# Mutating a minibinder against malonyl-[acyl-carrier protein] O-methyltransferase

The target is malonyl-[acyl-carrier protein] O-methyltransferase from Bacteroidales.

Target sequence: MEKQQIAAGFARARKTYDREARVQHQAAAEMLRLLRDYASPDDLADGALLEVGCGTGIYSRLLQQAFHPQEMWLNDLCTEMQQSLNDLLSLPDVHFLPGDAETLPVPPRTRVITSCSTLQWFTSPRQFFVRCSEVLPPAGILAFSTFGPSNLQEIRALTGNGLSYFTPDELAAMFPPDLKLLHASEEIATLTFPTPADVLRHLKQTGVTGTEKRIWTRTRLQHFTDNYIRLFAQDDGKVPLTYHPIYIVTRKVEHSS

Starting binder sequence: MDEKRVKDLMIEVVETLRGMGVRVTEEILKEIKKEIRKRIREGKDDDDIILEAVAEIIELINS

All structures and outcomes here are computed rather than measured, so real binding may differ.

## E15M

Glu15, in the binder's first helix, rests against the target's Thr56 and Met81. What happens when it becomes methionine?

Predicted affinity rises sharply, and E15M is carried forward. Met15 touches the same two residues, so the gain probably comes from chemistry: a nonpolar side chain suits Met81 and the methyl group of Thr56, and avoids the cost of partly burying a charge.

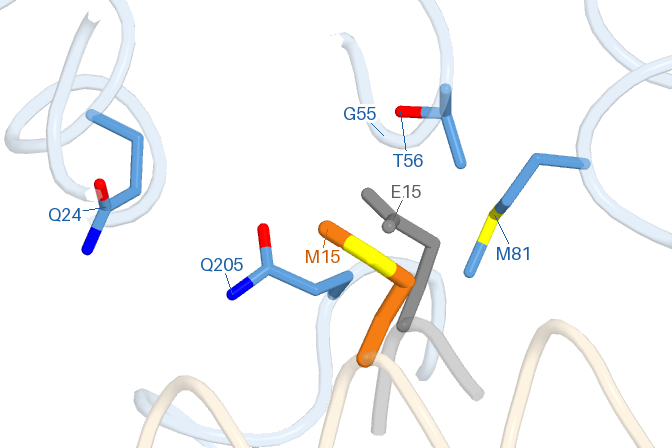
E15M beside target Thr56 and Met81, with the old side chain in gray, the new one in orange and target residues in blue. Dashes in these pictures mark polar contacts in a single prediction; the description keeps to bonds found in a majority of the models.

## E52Y and I58M

Glu52 and Ile58, in the binder's third helix, have no lasting contact with the target. How do tyrosine and methionine fare in their places?

The pair scores about level with the best design so far and is not kept. Neither new side chain engages the target, which likely explains the result, although binder Asp8 gains a hydrogen bond to target Gln83.

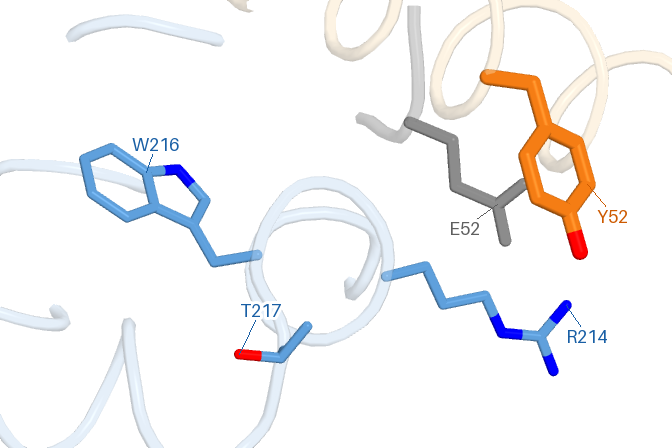
E52Y, shown with target Arg214, Trp216 and Thr217.

## M10Y and R23L

Met10, in the binder's first helix, lies against target Glu80. The binder's loop residue Arg23 touches target Trp121 and Leu163, and hydrogen bonds to Thr123 and the Trp121 backbone. What follows from substituting tyrosine and leucine?

The modelled interaction gets much weaker, and both mutations are dropped. Tyr10 touches target Cys78 and Glu80, while Leu23 keeps the packing but cannot form arginine's hydrogen bonds. Binder Lys7 and Val14 also lose touch with Glu80 and Cys78, respectively. Missing hydrogen bonds or crowding by the tyrosine ring could each be responsible.

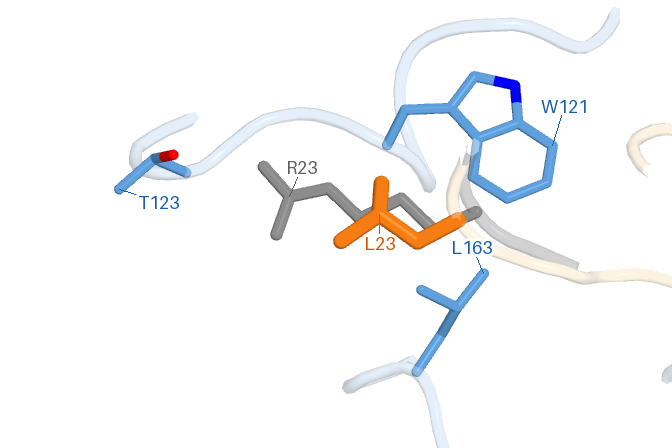
R23L among target Trp121, Thr123 and Leu163.

## I50M and E52D

Neither Ile50 nor Glu52 in the binder's third helix holds a steady target contact. Does changing them to methionine and aspartate matter?

Predicted affinity is essentially unchanged, so neither is retained. Met50 reaches target Lys204, Asp52 forms a salt bridge with target Arg218, and binder Asp8 hydrogen bonds to target Gln83. These additions bring no clear benefit, perhaps because they only repay the cost of displacing water and ordering flexible side chains.

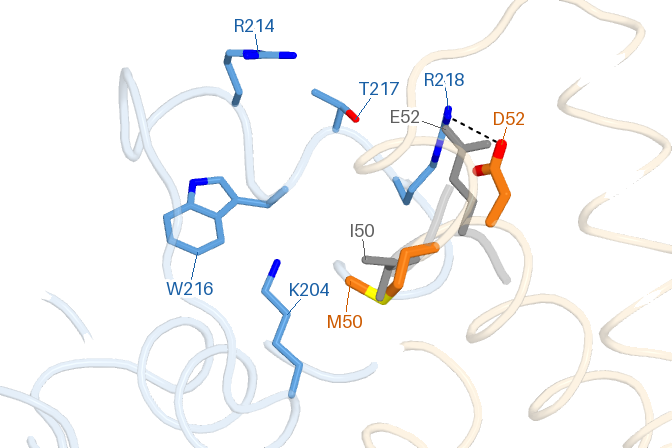
I50M and E52D, with target residues including Lys204 and Arg218.

## I11Q and I50Y

Ile11, in the binder's first helix, sits against target Glu80 and Met81, whereas Ile50 has no regular target partner. What do glutamine at 11 and tyrosine at 50 do?

The calculation strongly disfavors this step, and it is discarded. Gln11 keeps Met81 and hydrogen bonds to target Ser84 but loses Glu80, while Tyr50 stays unengaged. At target Gln83, binder Lys7 trades packing for a backbone hydrogen bond, and Asp8 adds a hydrogen bond. Polar contacts may be a poor substitute for isoleucine's fit, though Tyr50 could also contribute.

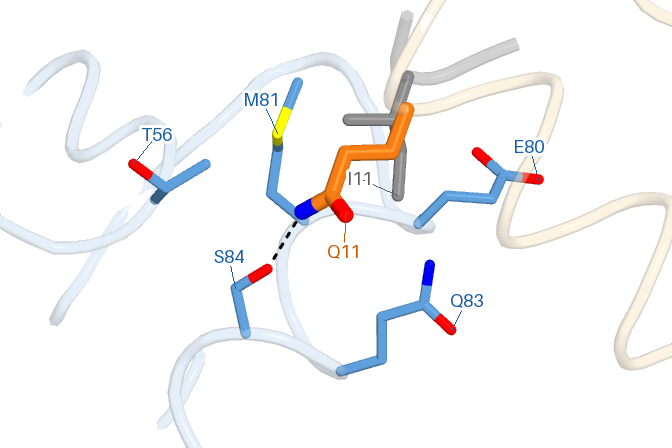
I11Q near target Glu80, Met81, Gln83 and Ser84.

## R39V

Arg39, in the binder's second helix, makes no persistent contact with the target. What is the effect of valine here?

The modelled interaction stays about as strong, and Arg39 remains. Val39 finds no target partner either, suggesting that this position contributes little to the interface.

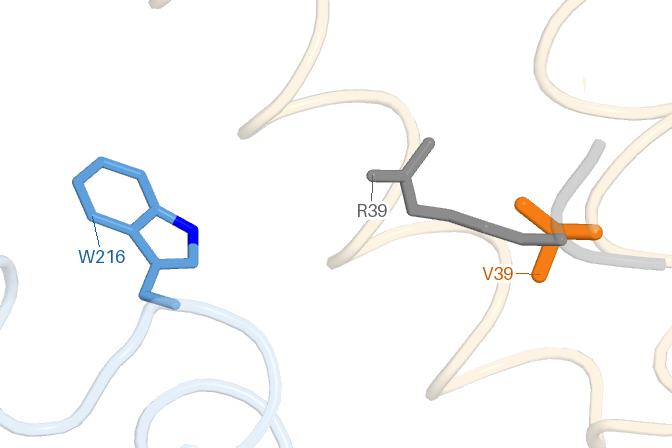
R39V, shown with target Trp216.

## M10R and E52Y

Binder Met10 touches target Glu80, and binder Glu52 has no stable target contact. How does the design respond to arginine at 10 and tyrosine at 52?

It scores far below the best design so far and is set aside. Arg10 forms a salt bridge with Glu80, but binder Lys33 loses its own bridge to that residue. Tyr52 grazes target Ile215 and Thr217, and binder Leu51 meets Ile215. Arginine may simply displace an existing charge partner. The earlier neutral step containing E52Y casts suspicion on M10R, although neither is tested alone.

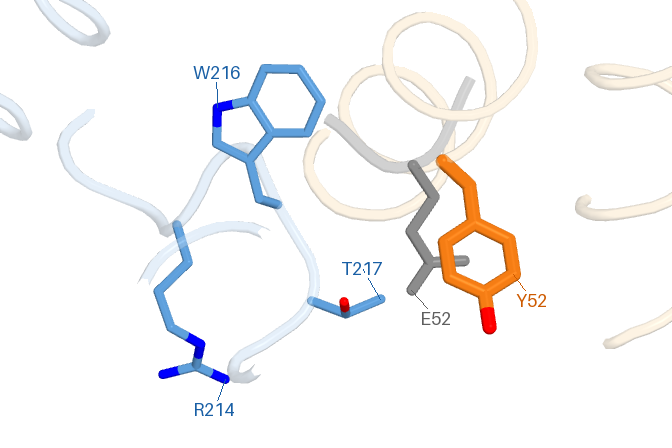
E52Y alongside target Arg214, Trp216 and Thr217.

## G21K

Gly21, in the loop after the binder's first helix, only brushes target Trp121, Leu152 and Leu163. What comes of giving it a lysine side chain?

Predicted affinity falls steeply, so glycine stays. Lys21 does settle against Leu152, but the loop may need backbone angles that glycine adopts most easily, or there may be too little room for a side chain.

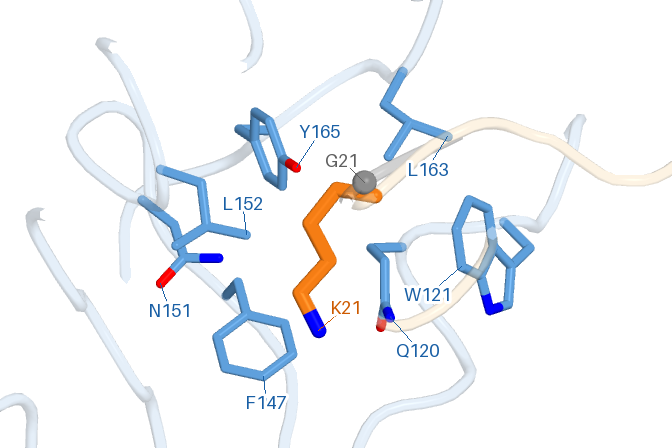
G21K among target residues including Trp121, Leu152 and Leu163.

## L51F

Leu51, in the binder's third helix, has no consistent target contact in the best design so far. How does the larger phenylalanine compare?

The calculation has no clear preference, and leucine is retained. Phe51 leans on target Thr217, and binder Asp48 gains a salt bridge with target Lys213. The contacts do not explain why this yields no gain.

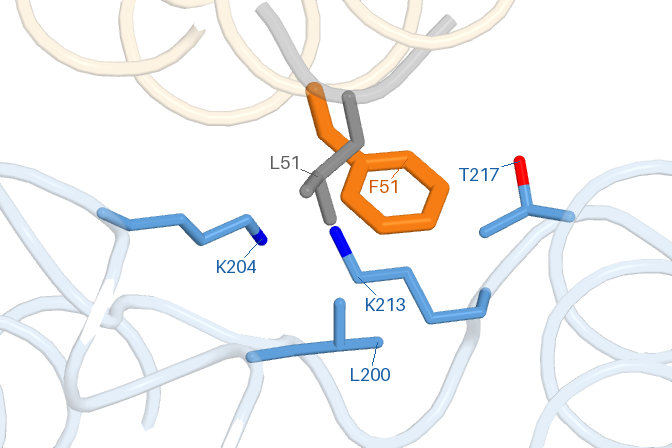
L51F with target Leu200, Lys204, Lys213 and Thr217.

## K7S and D47E

Lys7, in the binder's first helix, lies along target Glu80 and Gln83, while Asp47 in its third helix just reaches target Thr211. What results from shortening the first to serine and lengthening the second to glutamate?

The modelled interaction gets stronger, and both mutations are carried forward. Ser7 keeps the Glu80 contact and hydrogen bonds to Gln83, and Glu47 forms a salt bridge with target Lys204. The binder shifts on the target, its Thr16 and Met20 losing their packing against Lys204 and Leu203, respectively. Serine's hydroxyl and glutamate's longer reach may both help, but their effects cannot be separated.

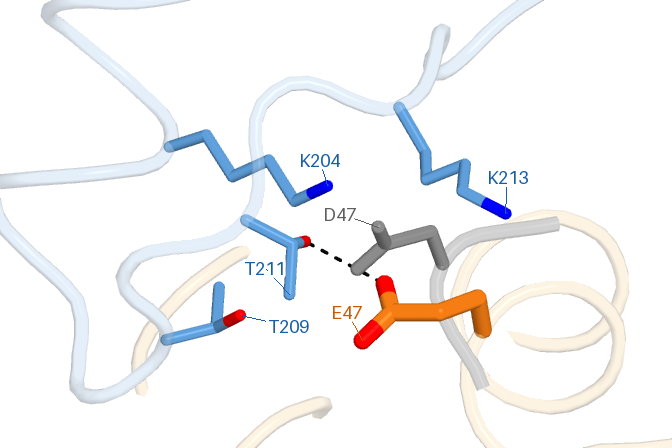
D47E near target Lys204, Thr209, Thr211 and Lys213.

## I11L and L51M

Binder Ile11 touches target Glu80 and Met81, and after the shift binder Leu51 rests on target Arg214 and Ile215. What do leucine at 11 and methionine at 51 bring?

This step scores below the best design so far and is not kept. Leu11 holds Met81 but exchanges Glu80 for target Gln83, while Met51 adds target Lys204 and Thr206. Binder Ser7 loses Glu80 and gains a backbone hydrogen bond to Gln83, and binder Thr16 and Met20 recover their packing. Looser contact around Glu80 may outweigh these additions, though either mutation could be at fault.

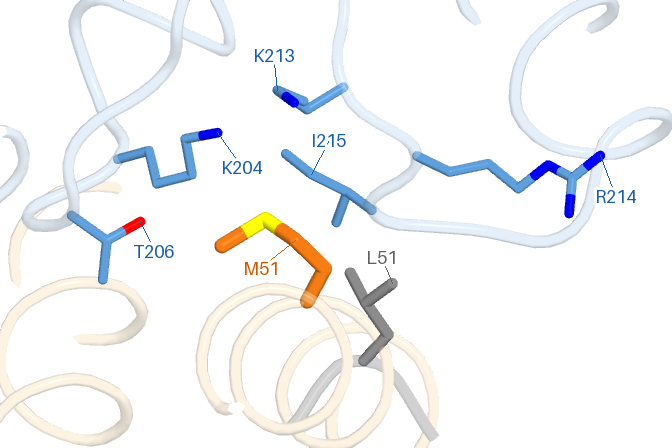
L51M with target residues including Lys204, Thr206, Arg214 and Ile215.

## I11H

What happens when binder Ile11, still against target Glu80 and Met81, changes to histidine on its own?

Predicted affinity drops a long way, and isoleucine stays. The binder can no longer be placed reliably on the target, so no new contacts can be assigned. A flat, polar ring is plausibly a poor match for a site that accommodates a branched, nonpolar side chain.

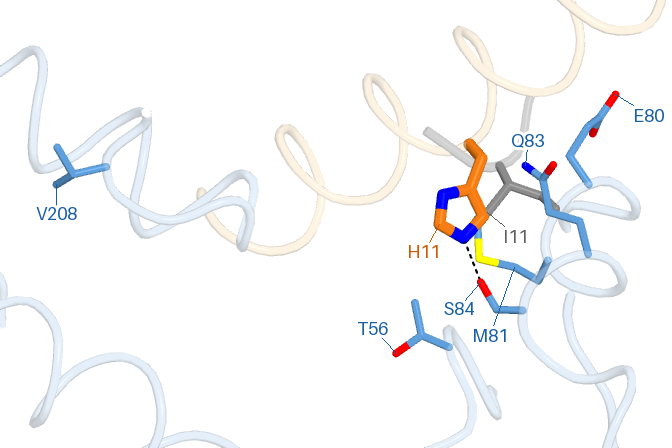
I11H, shown with target residues including Thr56, Glu80 and Met81.

## G21I

The binder's Gly21 now makes only glancing contact with target Trp121 and Leu152. How does a hydrophobic isoleucine fare in this loop?

It is disfavored by the calculation and dropped. Ile21 touches Leu152, as lysine does. Since both a charged and a nonpolar residue lose ground, glycine's small size or backbone freedom is probably what matters.

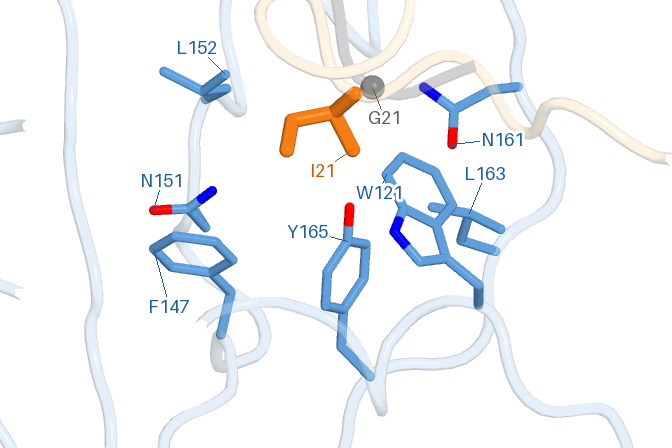
G21I among target residues including Trp121, Leu152 and Asn161.

## L51A

Binder Leu51 lies against target Arg214 and Ile215. What is the effect of trimming it to alanine?

The mutant scores above the best design so far, and L51A is carried forward. Ala51 keeps both contacts, and binder Met20 regains target Leu203. A smaller side chain may let the helix sit more comfortably. That would fit the lack of gain with phenylalanine or methionine, although the former precedes the shift and the latter comes with I11L.

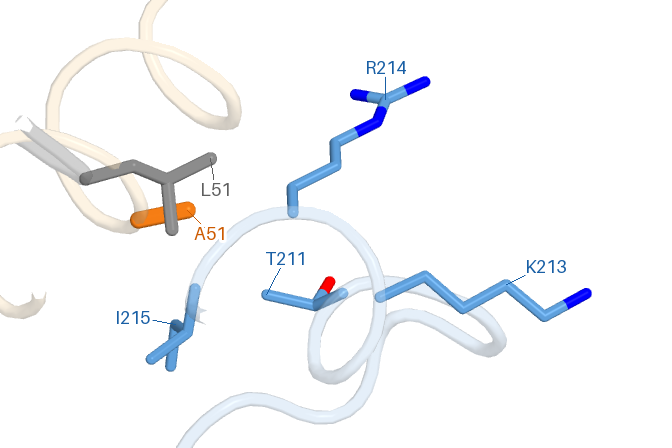
L51A beside target Thr211, Lys213, Arg214 and Ile215.

## L29V

Leu29, in the binder's second helix, nestles against target Leu77 and Cys78. What does valine do here?

The modelled interaction weakens, so leucine remains. Val29 has no sustained target contact, probably because it is too short to reach this hydrophobic patch.

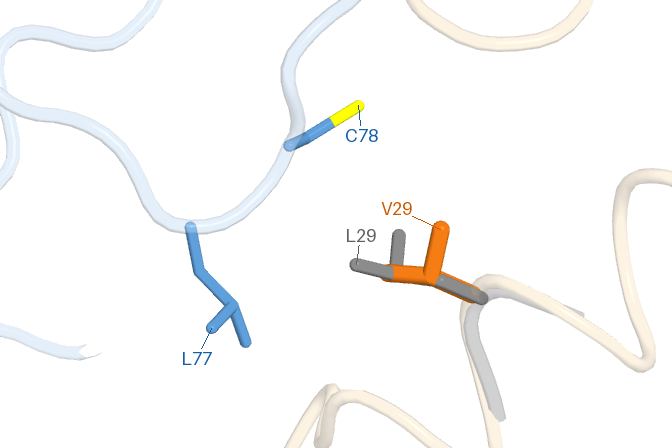
L29V with target Leu77 and Cys78.

## I11L and E26T

Binder Ile11 contacts target Glu80 and Met81, and Glu26 in the binder's second helix leans on target Leu77. How do leucine and threonine compare?

Predicted affinity falls, and neither mutation is kept. Leu11 again trades Glu80 for target Gln83, binder Ser7 again loses Glu80, and Thr26 scarcely reaches Leu77. The repeated pattern suggests that isoleucine's branching matters, but reduced contact at position 26 may share the blame.

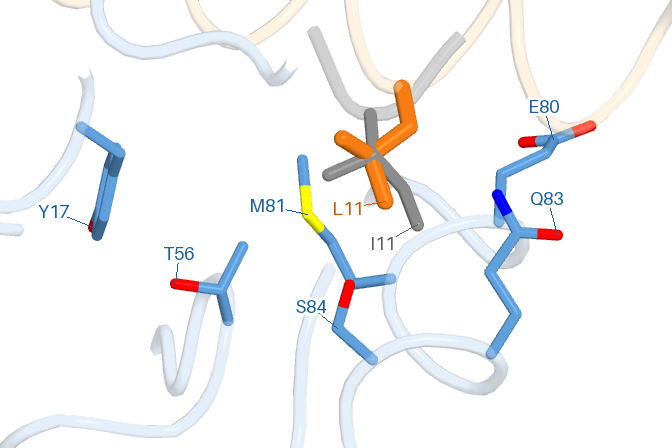
I11L near target Glu80, Met81, Gln83 and Ser84.

## The design with K7S, E15M, D47E and L51A

The best design overall carries these four mutations. It scores far above the starting binder, and its interface is predicted with confidence.

Final binder sequence: MDEKRVSDLMIEVVMTLRGMGVRVTEEILKEIKKEIRKRIREGKDDEDIIAEAVAEIIELINS

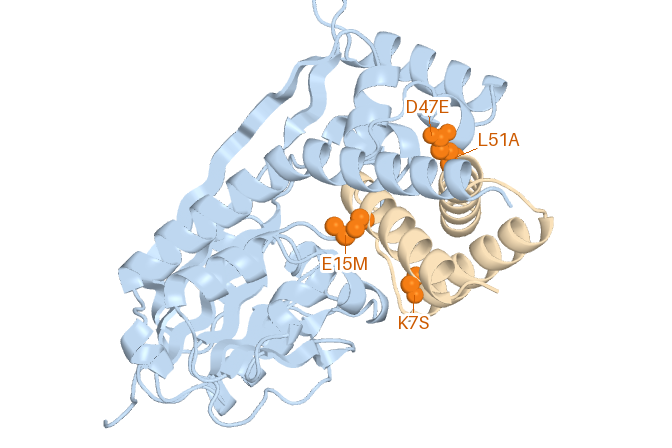
The whole final complex, with the target in pale blue, the binder in pale orange and side chains that differ from the start as orange spheres.

## What this target wants from a binder

The predictions favor nonpolar packing around the target's Thr56, Leu77, Cys78, Glu80 and Met81, supplied by binder Met10, Ile11, Val14, Met15 and Leu29. Methionine at 15 gives the clearest gain, every step replacing isoleucine at 11 is disfavored, and position 29 appears to need leucine's reach. Nearby, binder Ser7 hydrogen bonds to target Gln83, while binder Arg18 and Lys33 pair with target Asp76 and Glu80.

In the binder's loop, the favored residues are Gly21, which makes a backbone hydrogen bond with target Asn161 in the final model, and probably Arg23, which hydrogen bonds to target Trp121 and Thr123.

On the third helix, the calculation prefers a small residue at 51, which joins Val54 against target Ile215. Acidic side chains complement this basic part of the target: binder Asp48 pairs with Arg214, and binder Glu59 with Arg220. Glu47 is tested only together with Ser7, and its bridge to target Lys204 is not among the final contacts.

The predictions argue against polar residues at 11, long or branched side chains at 21, shortening at 29 and, less certainly, tyrosine or arginine at 10. The mutations tried at 39, 52 and 58 offer no computed gain, and extra contacts alone do not reliably raise predicted affinity.